The target was dihydroneopterin aldolase from a Pelagibacteraceae bacterium.

Target sequence: MKFFIEIEELKVDTIIGVFEEERLKPQTILISIKCQLDIDHNQDLDNIENVTSYSDIKNEIIKFVSASQYKTLEKLITDLKKQLDDKFPIQIEKLEINKIEIAKKYNAKKVSVSI

Starting nanobody, numbered sequentially along the chain: QVQLQESGGGLVQAGGSLRLSCAASGHTSGVHITGWFRQAPGKEREFVGAIKRINGRTSYADSVKDRFTISRDNAKNTVYLEMNNLKPEDTAVYYCAATKIPRLSGLTEGDFAYWGQGTQVTVSS

Computed backbone of the complex, before any changes:
Amino acid sequence: MKFFIEIEELKVDTIIGVFEEERLKPQTILISIKCQLDIDHNQDLDNIENVTSYSDIKNEIIKFVSASQYKTLEKLITDLKKQLDDKFPIQIEKLEINKIEIAKKYNAKKVSVSI
Amino acid sequence: QVQLQESGGGLVQAGGSLRLSCAASGHTSGVHITGWFRQAPGKEREFVGAIKRINGRTSYADSVKDRFTISRDNAKNTVYLEMNNLKPEDTAVYYCAATKIPRLSGLTEGDFAYWGQGTQVTVSS
């Protein structure tokens, strides 16, 4: 039996982008992740010490991204994936970062980078 | 519990290649990371590299980076250490080790609960 965690459109404020106004103050971006859990089926799954919590993954995303000042989404998503892969017993199936303000400027539904 | 068996060691000339295998058996559920360590005569055992089972993420000691590759075959419960461009200083007993700790970074020798018996690698000049 395979278990997945899915977090859709987690709001995080961060400095992201190359333009001067983007360097001066944070903007809100949306982060979506789907990942498979590595579950020890010989353990009591009702014991939270035996299961990777979606709260732990959420908190790590917020901590890493909010402290960052990347210029490109490509570098941000690359480093975020590495951080999550290194820390948690997960296999990431989808990771997406959506840049809300540039989508509005372009009159587009979404502008994003995904892996 | 978890039993680890190394194989593939031997004598090889400098510049040559070897591939070591680490076969795991027993209760392998919950083992997240397999690491490789080595111990040369008169020296302390040192970290070579490690791989996370579920996502294949790897970490390497600087001394072997770009020459050694760790891979896994989860269907066979086996981890491999491919050693290329071998040097006499790579001569050591190589150990595989396993841990239930899920983080790849910051691991020390003491974090690994399960150890193989070791396999000798000798690199001649």

All structures and outcomes here were computed, and no binding was measured in an experiment.

## Design 1: positions 57 and 104

The starting nanobody, serving as the reference, received R to L at position 57 in CDR2 and L to D at position 104 in CDR3. R57 had formed a salt bridge with target D86 and lain against the like-charged K82. L104 had rested on D86, their backbones hydrogen bonded.

The modelled interaction got much weaker, with no reliable placement on the target. Losing a positive charge and adding a negative one, both beside D86, was a plausible cause.

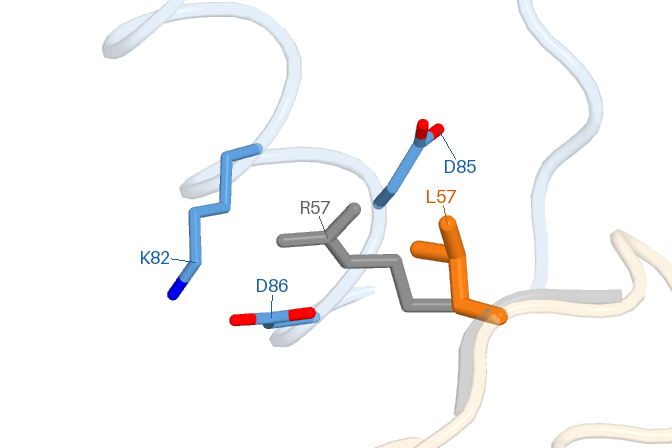
R to L at position 57, overlaid on the reference pose near target K82, D85 and D86, with the old side chain gray, the new one orange and target residues blue. Only one of the repeated predictions is pictured each time, with dashes for its possible hydrogen bonds; some don't hold up in repeat predictions, and the text doesn't count them.

## Design 2: positions 32 and 54

Next came H to Y at position 32 in CDR1 and I to V at position 54 in CDR2. Both old residues touched target D38 and P89. H32 also hydrogen bonded to D38, while I54 reached I90 and Q91.

The modelled interaction weakened. Y32 lacked the hydrogen bond and the shorter V54 missed Q91. Either loss may have outweighed a new hydrogen bond from binder H27 to target N42.

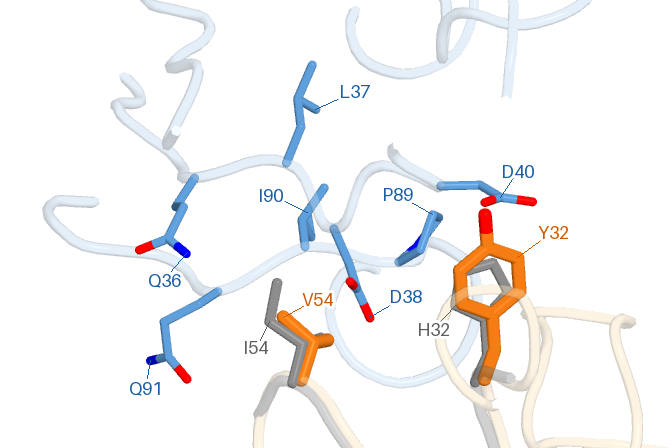
H to Y at position 32 and I to V at position 54, near target D38, P89, I90 and Q91.

## Design 3: position 57

The single replacement R to S at position 57 removed the arginine that lay on target K82 and paired with D86.

This weakened the modelled interaction and left the pose uncertain. In this setting, the attraction to D86 was probably worth more than any relief from repulsion by K82.

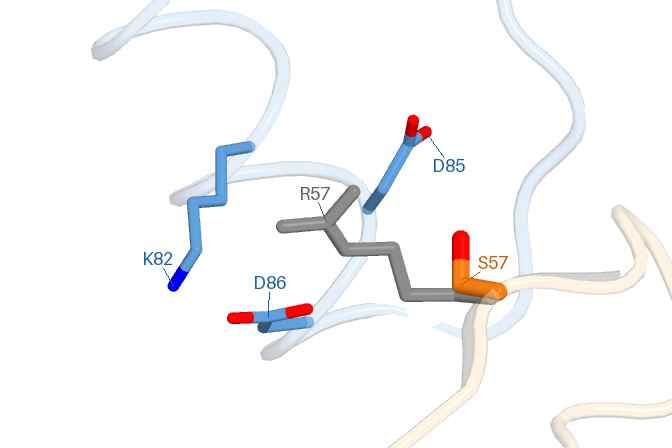
R to S at position 57, overlaid on the reference pose near target K82, D85 and D86.

## Design 4: position 104

L to E at position 104 changed the side chain resting on target D86.

The modelled interaction became far weaker, and no dependable pose emerged. A carboxylate beside D86 would be expected to repel it, perhaps disturbing the backbone hydrogen bond too.

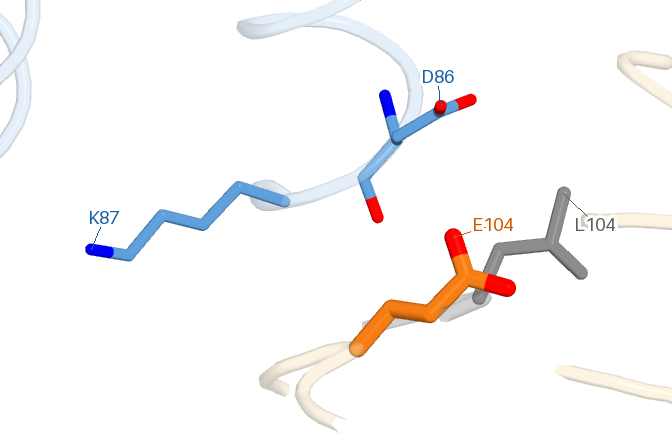
L to E at position 104, overlaid on the reference pose near target D86 and K87.

## Design 5: positions 52 and 54

K to P at position 52 accompanied I to V at position 54. K52 had hydrogen bonded to the backbone of target D85, D86 and F88, and I54 had covered D38 and P89 through Q91.

A much weaker modelled interaction followed, without a trustworthy pose. Lysine suits the exposed carbonyls at a helix end, whereas proline cannot donate hydrogen bonds, though V54 may have contributed as well.

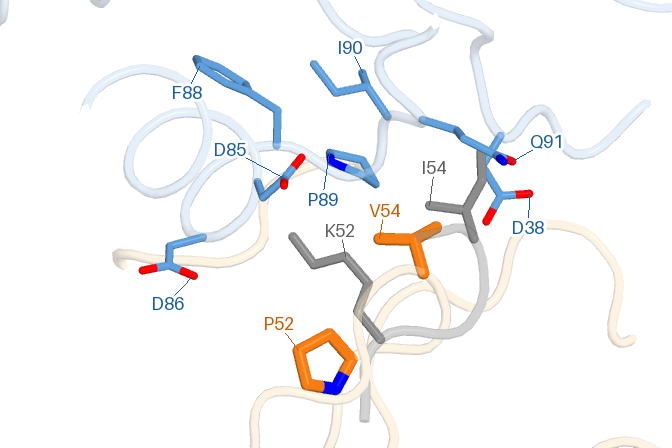
K to P at position 52 and I to V at position 54, near target D85, D86, F88 and P89.

## Design 6: positions 29 and 104

This design combined S to K at position 29 in CDR1 with L to H at position 104. S29 had hydrogen bonded to target D40, and L104 had leaned on D86.

The modelled interaction weakened sharply, leaving no clear pose. Lysine may have been too long for serine's role, or histidine a poor fit at D86.

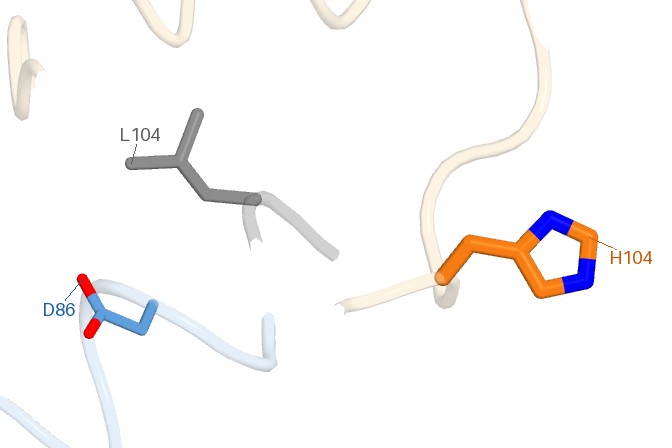
L to H at position 104, overlaid on the reference pose near target D86.

## Design 7: position 104

L to I at position 104 swapped the leucine against target D86 for its isomer.

The modelled interaction got stronger, and this became the reference. I104 kept the packing and backbone hydrogen bond, while binder R57 gained contact with target D85. Isoleucine's branching near the backbone may have steadied the loop.

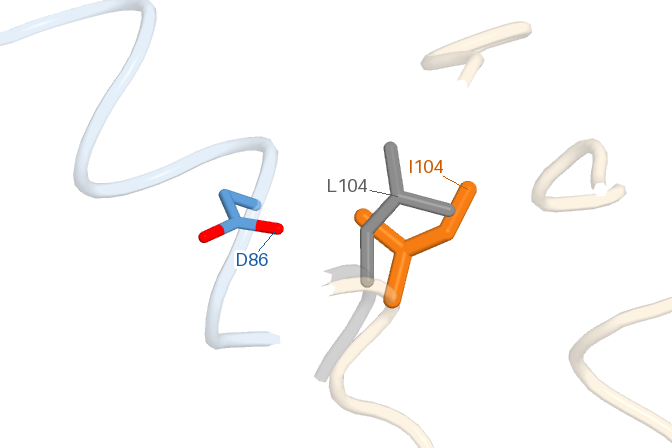
L to I at position 104, beside target D86.

## Design 8: position 102

P to A at position 102 altered the CDR3 residue lying against target P89.

The modelled interaction was essentially unchanged, so the reference kept proline. Alanine still touched P89, suggesting that a small nonpolar side chain was enough.

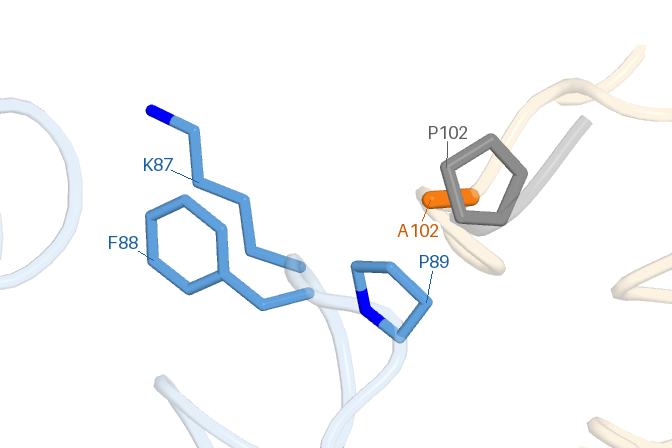
P to A at position 102, near target K87, F88 and P89.

## Design 9: positions 57 and 105

R to S at position 57 was paired with S to R at position 105 in CDR3. R57 had lain along target K82, D85 and D86, while S105 only grazed D86.

The pair strengthened the modelled interaction and was carried forward. S57 touched D85 and hydrogen bonded to D86. R105, though near K82, made a salt bridge with D86 and a hydrogen bond to Q83, and binder N55 added a hydrogen bond to D85. Since S57 alone had hurt in design 3, the new arginine may have taken over the old one's job, although I104 was now present too.

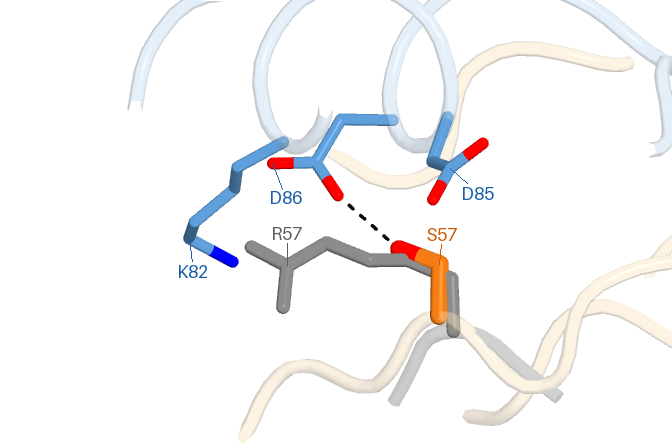
R to S at position 57, near target K82, D85 and D86.

## Design 10: positions 103 and 105

Here the replacements were R to Y at position 103 and R to S at position 105. R103 had brushed target D86 and K87, whereas R105 engaged Q83 and D86.

The modelled interaction was much weaker. Y103 settled against K87, but S105 made no lasting contact. Having no arginine at either 57 or 105 plausibly hurt, though tyrosine's share was unknown.

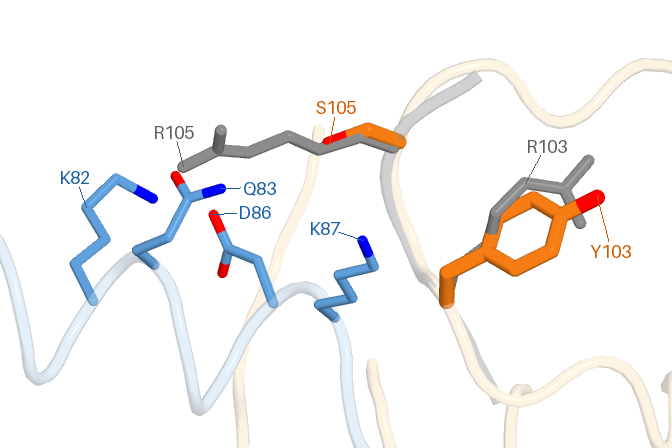
R to Y at position 103 and R to S at position 105, near target Q83, D86 and K87.

## Design 11: positions 55 and 105

N to H at position 55 in CDR2 came with R to N at position 105. N55 had hydrogen bonded to target D85 and the I90 backbone and touched Q91, while R105 bonded to Q83 and D86.

The modelled interaction fell away steeply, with no settled pose. Histidine may not have matched asparagine's compact bonding geometry, and N105 lacked arginine's reach and charge.

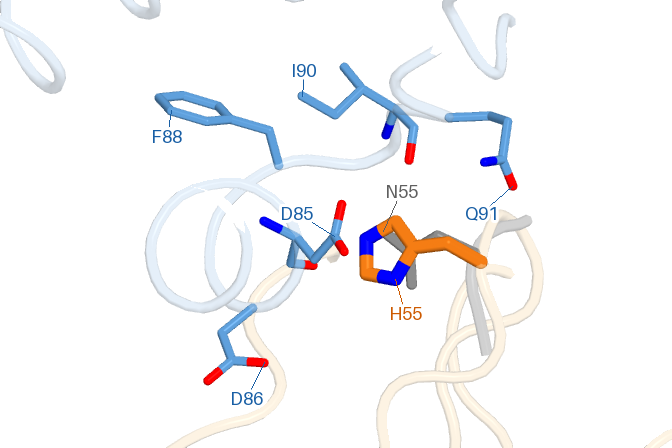
N to H at position 55, overlaid on the reference pose near target D85, I90 and Q91.

## Design 12: position 103

R to D at position 103 reversed the charge of a residue at the fringe of target D86 and K87.

The modelled interaction grew stronger, making this the reference. D103 lay against K87, where a negative charge probably fitted better than a positive one. Binder R105 lost its Q83 hydrogen bond and D86 salt bridge and traded proximity to K82 for K87, so the contacts only partly explained the gain.

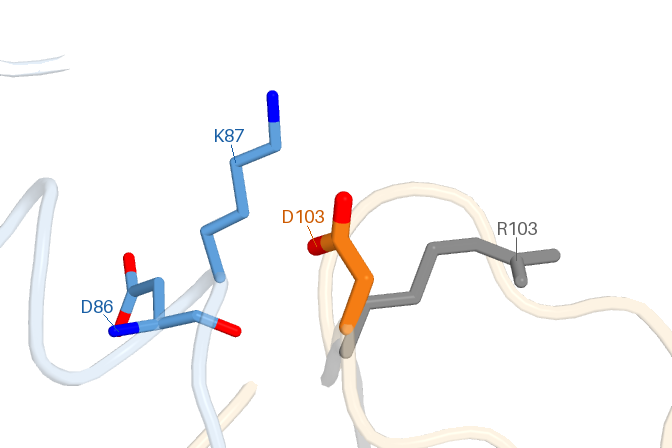
R to D at position 103, near target D86 and K87.

## Design 13: position 54

I to E at position 54 changed the residue nestled against target D38, P89, I90 and Q91.

The result was a far weaker modelled interaction and no convincing pose. Glutamate likely spoiled nonpolar packing while bringing negative charge toward D38.

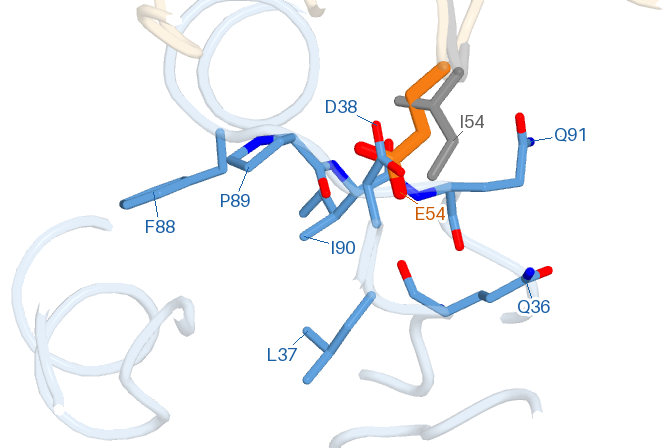
I to E at position 54, overlaid on the reference pose near target D38, P89, I90 and Q91.

## Design 14: positions 103 and 105

D to M at position 103 was joined by R to D at position 105. D103 had touched target K87, and R105 both D86 and K87.

The modelled interaction weakened greatly and the pose became unreliable. The pair took an acid away from K87 and put one by D86, and either move could have been costly.

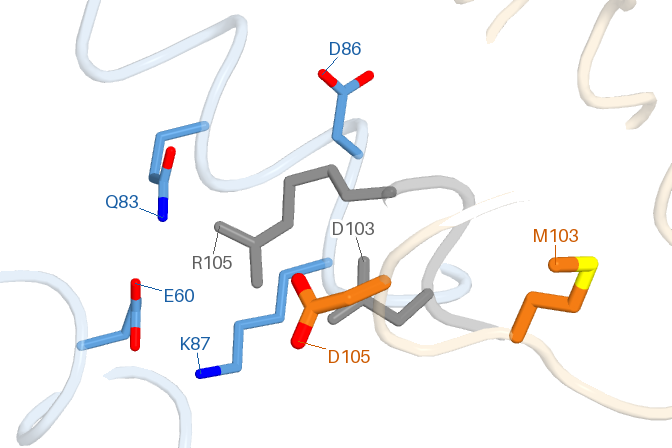
D to M at position 103 and R to D at position 105, near target Q83, D86 and K87.

## Design 15: position 54

I to D at position 54 placed a short acid where isoleucine met target D38 and P89 through Q91.

Again the modelled interaction was much weaker, without a credible pose. With both acids faring alike, charge or lost packing seemed more important than length.

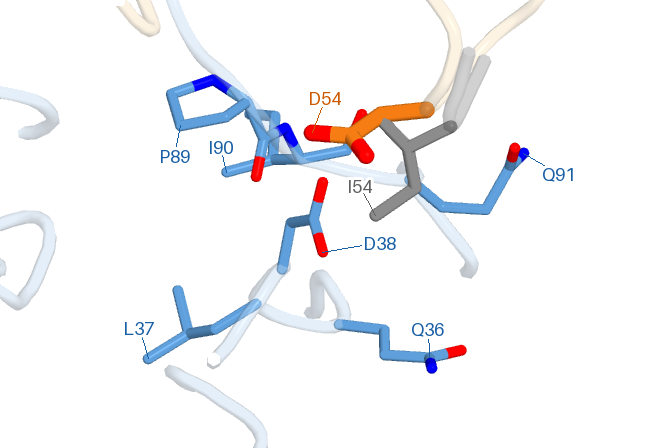
I to D at position 54, overlaid on the reference pose near target D38, P89, I90 and Q91.

## Design 16: position 58

T to S at position 58 trimmed a methyl group from a CDR2 residue that scarcely reached target K82.

The modelled interaction held level, and the reference retained threonine. S58 had no consistent target contact, as befitted a peripheral position.

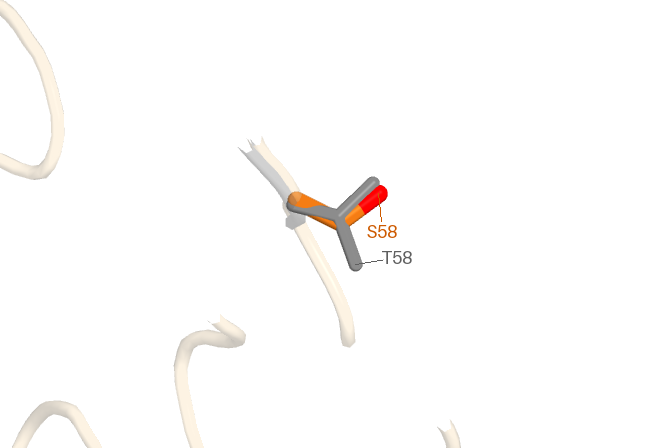
T to S at position 58, with no target residue close enough to draw.

## Design 17: position 103

D to H at position 103 replaced the acid beside target K87.

The modelled interaction got weaker, even though H103 still touched K87 and binder R105 recovered its bonds to Q83 and D86. Both histidine and arginine trailed aspartate here, pointing to the value of its negative charge.

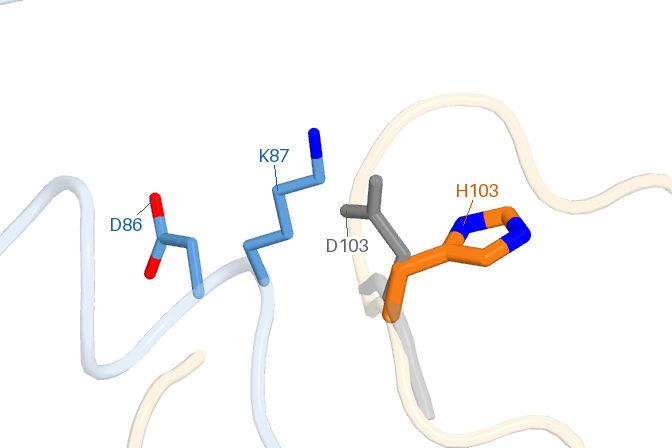
D to H at position 103, near target D86 and K87.

## Design 18: positions 55 and 104

N to K at position 55 was made alongside I to K at position 104. N55 had hydrogen bonded to the backbone of target D85 and I90, and I104 had sat against D86.

The modelled interaction became far weaker, with no well-defined pose. Despite the nearby acids, long lysines may have fitted poorly at sites involved in close backbone contacts.

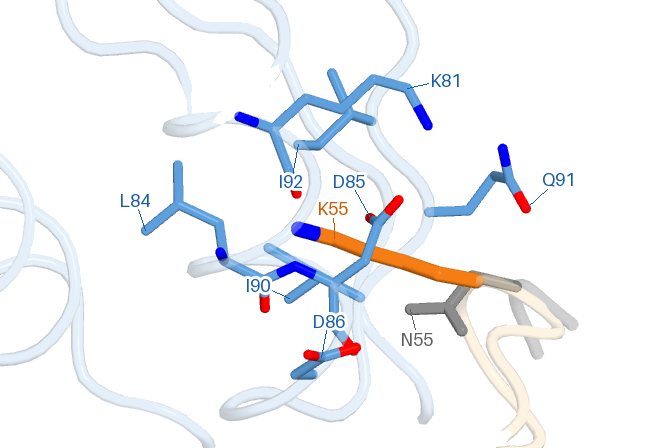
N to K at position 55, overlaid on the reference pose near target D85, I90 and Q91.

## What the predictions favor

Design 12 was the best overall, carrying S57, D103, I104 and R105. Its modelled interaction was much stronger than the starting nanobody's, with moderate confidence in the interface.

Its sequence: QVQLQESGGGLVQAGGSLRLSCAASGHTSGVHITGWFRQAPGKEREFVGAIKRINGSTSYADSVKDRFTISRDNAKNTVYLEMNNLKPEDTAVYYCAATKIPDIRGLTEGDFAYWGQGTQVTVSS

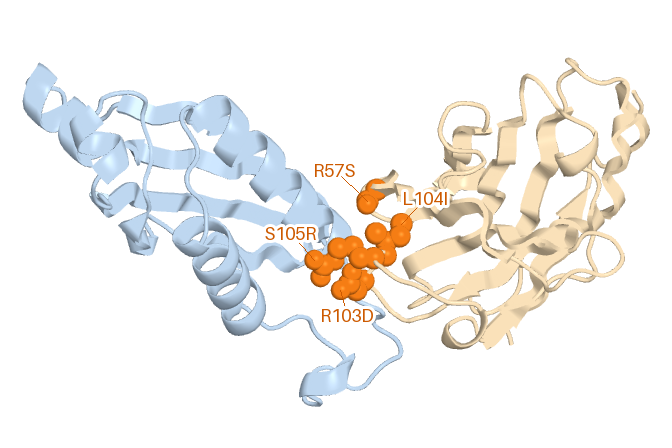
The whole final complex, with the target pale blue, the binder pale orange and side chains that differ from the start as orange spheres.

The predictions favored a binder that gripped the target's helix end at D85 to K87, the following loop and strand, and nearby D38. Binder K52 and N55 supplied hydrogen bonds to the target backbone, while H32 and R53 offered D38 a hydrogen bond and a salt bridge. These roles were read from the models, as none of the four was changed alone.

Isoleucine was the preferred side chain at 54, against P89, and at 104, against D86. Position 103 favored aspartate beside K87, and serine at 57 did well in the company of I104 and R105. Position 102 accepted proline or alanine, and 58 threonine or serine.

The predictions argued against acids at 54 or 104 and, less directly, against bulkier residues at 55 or leaving both 57 and 105 without arginine.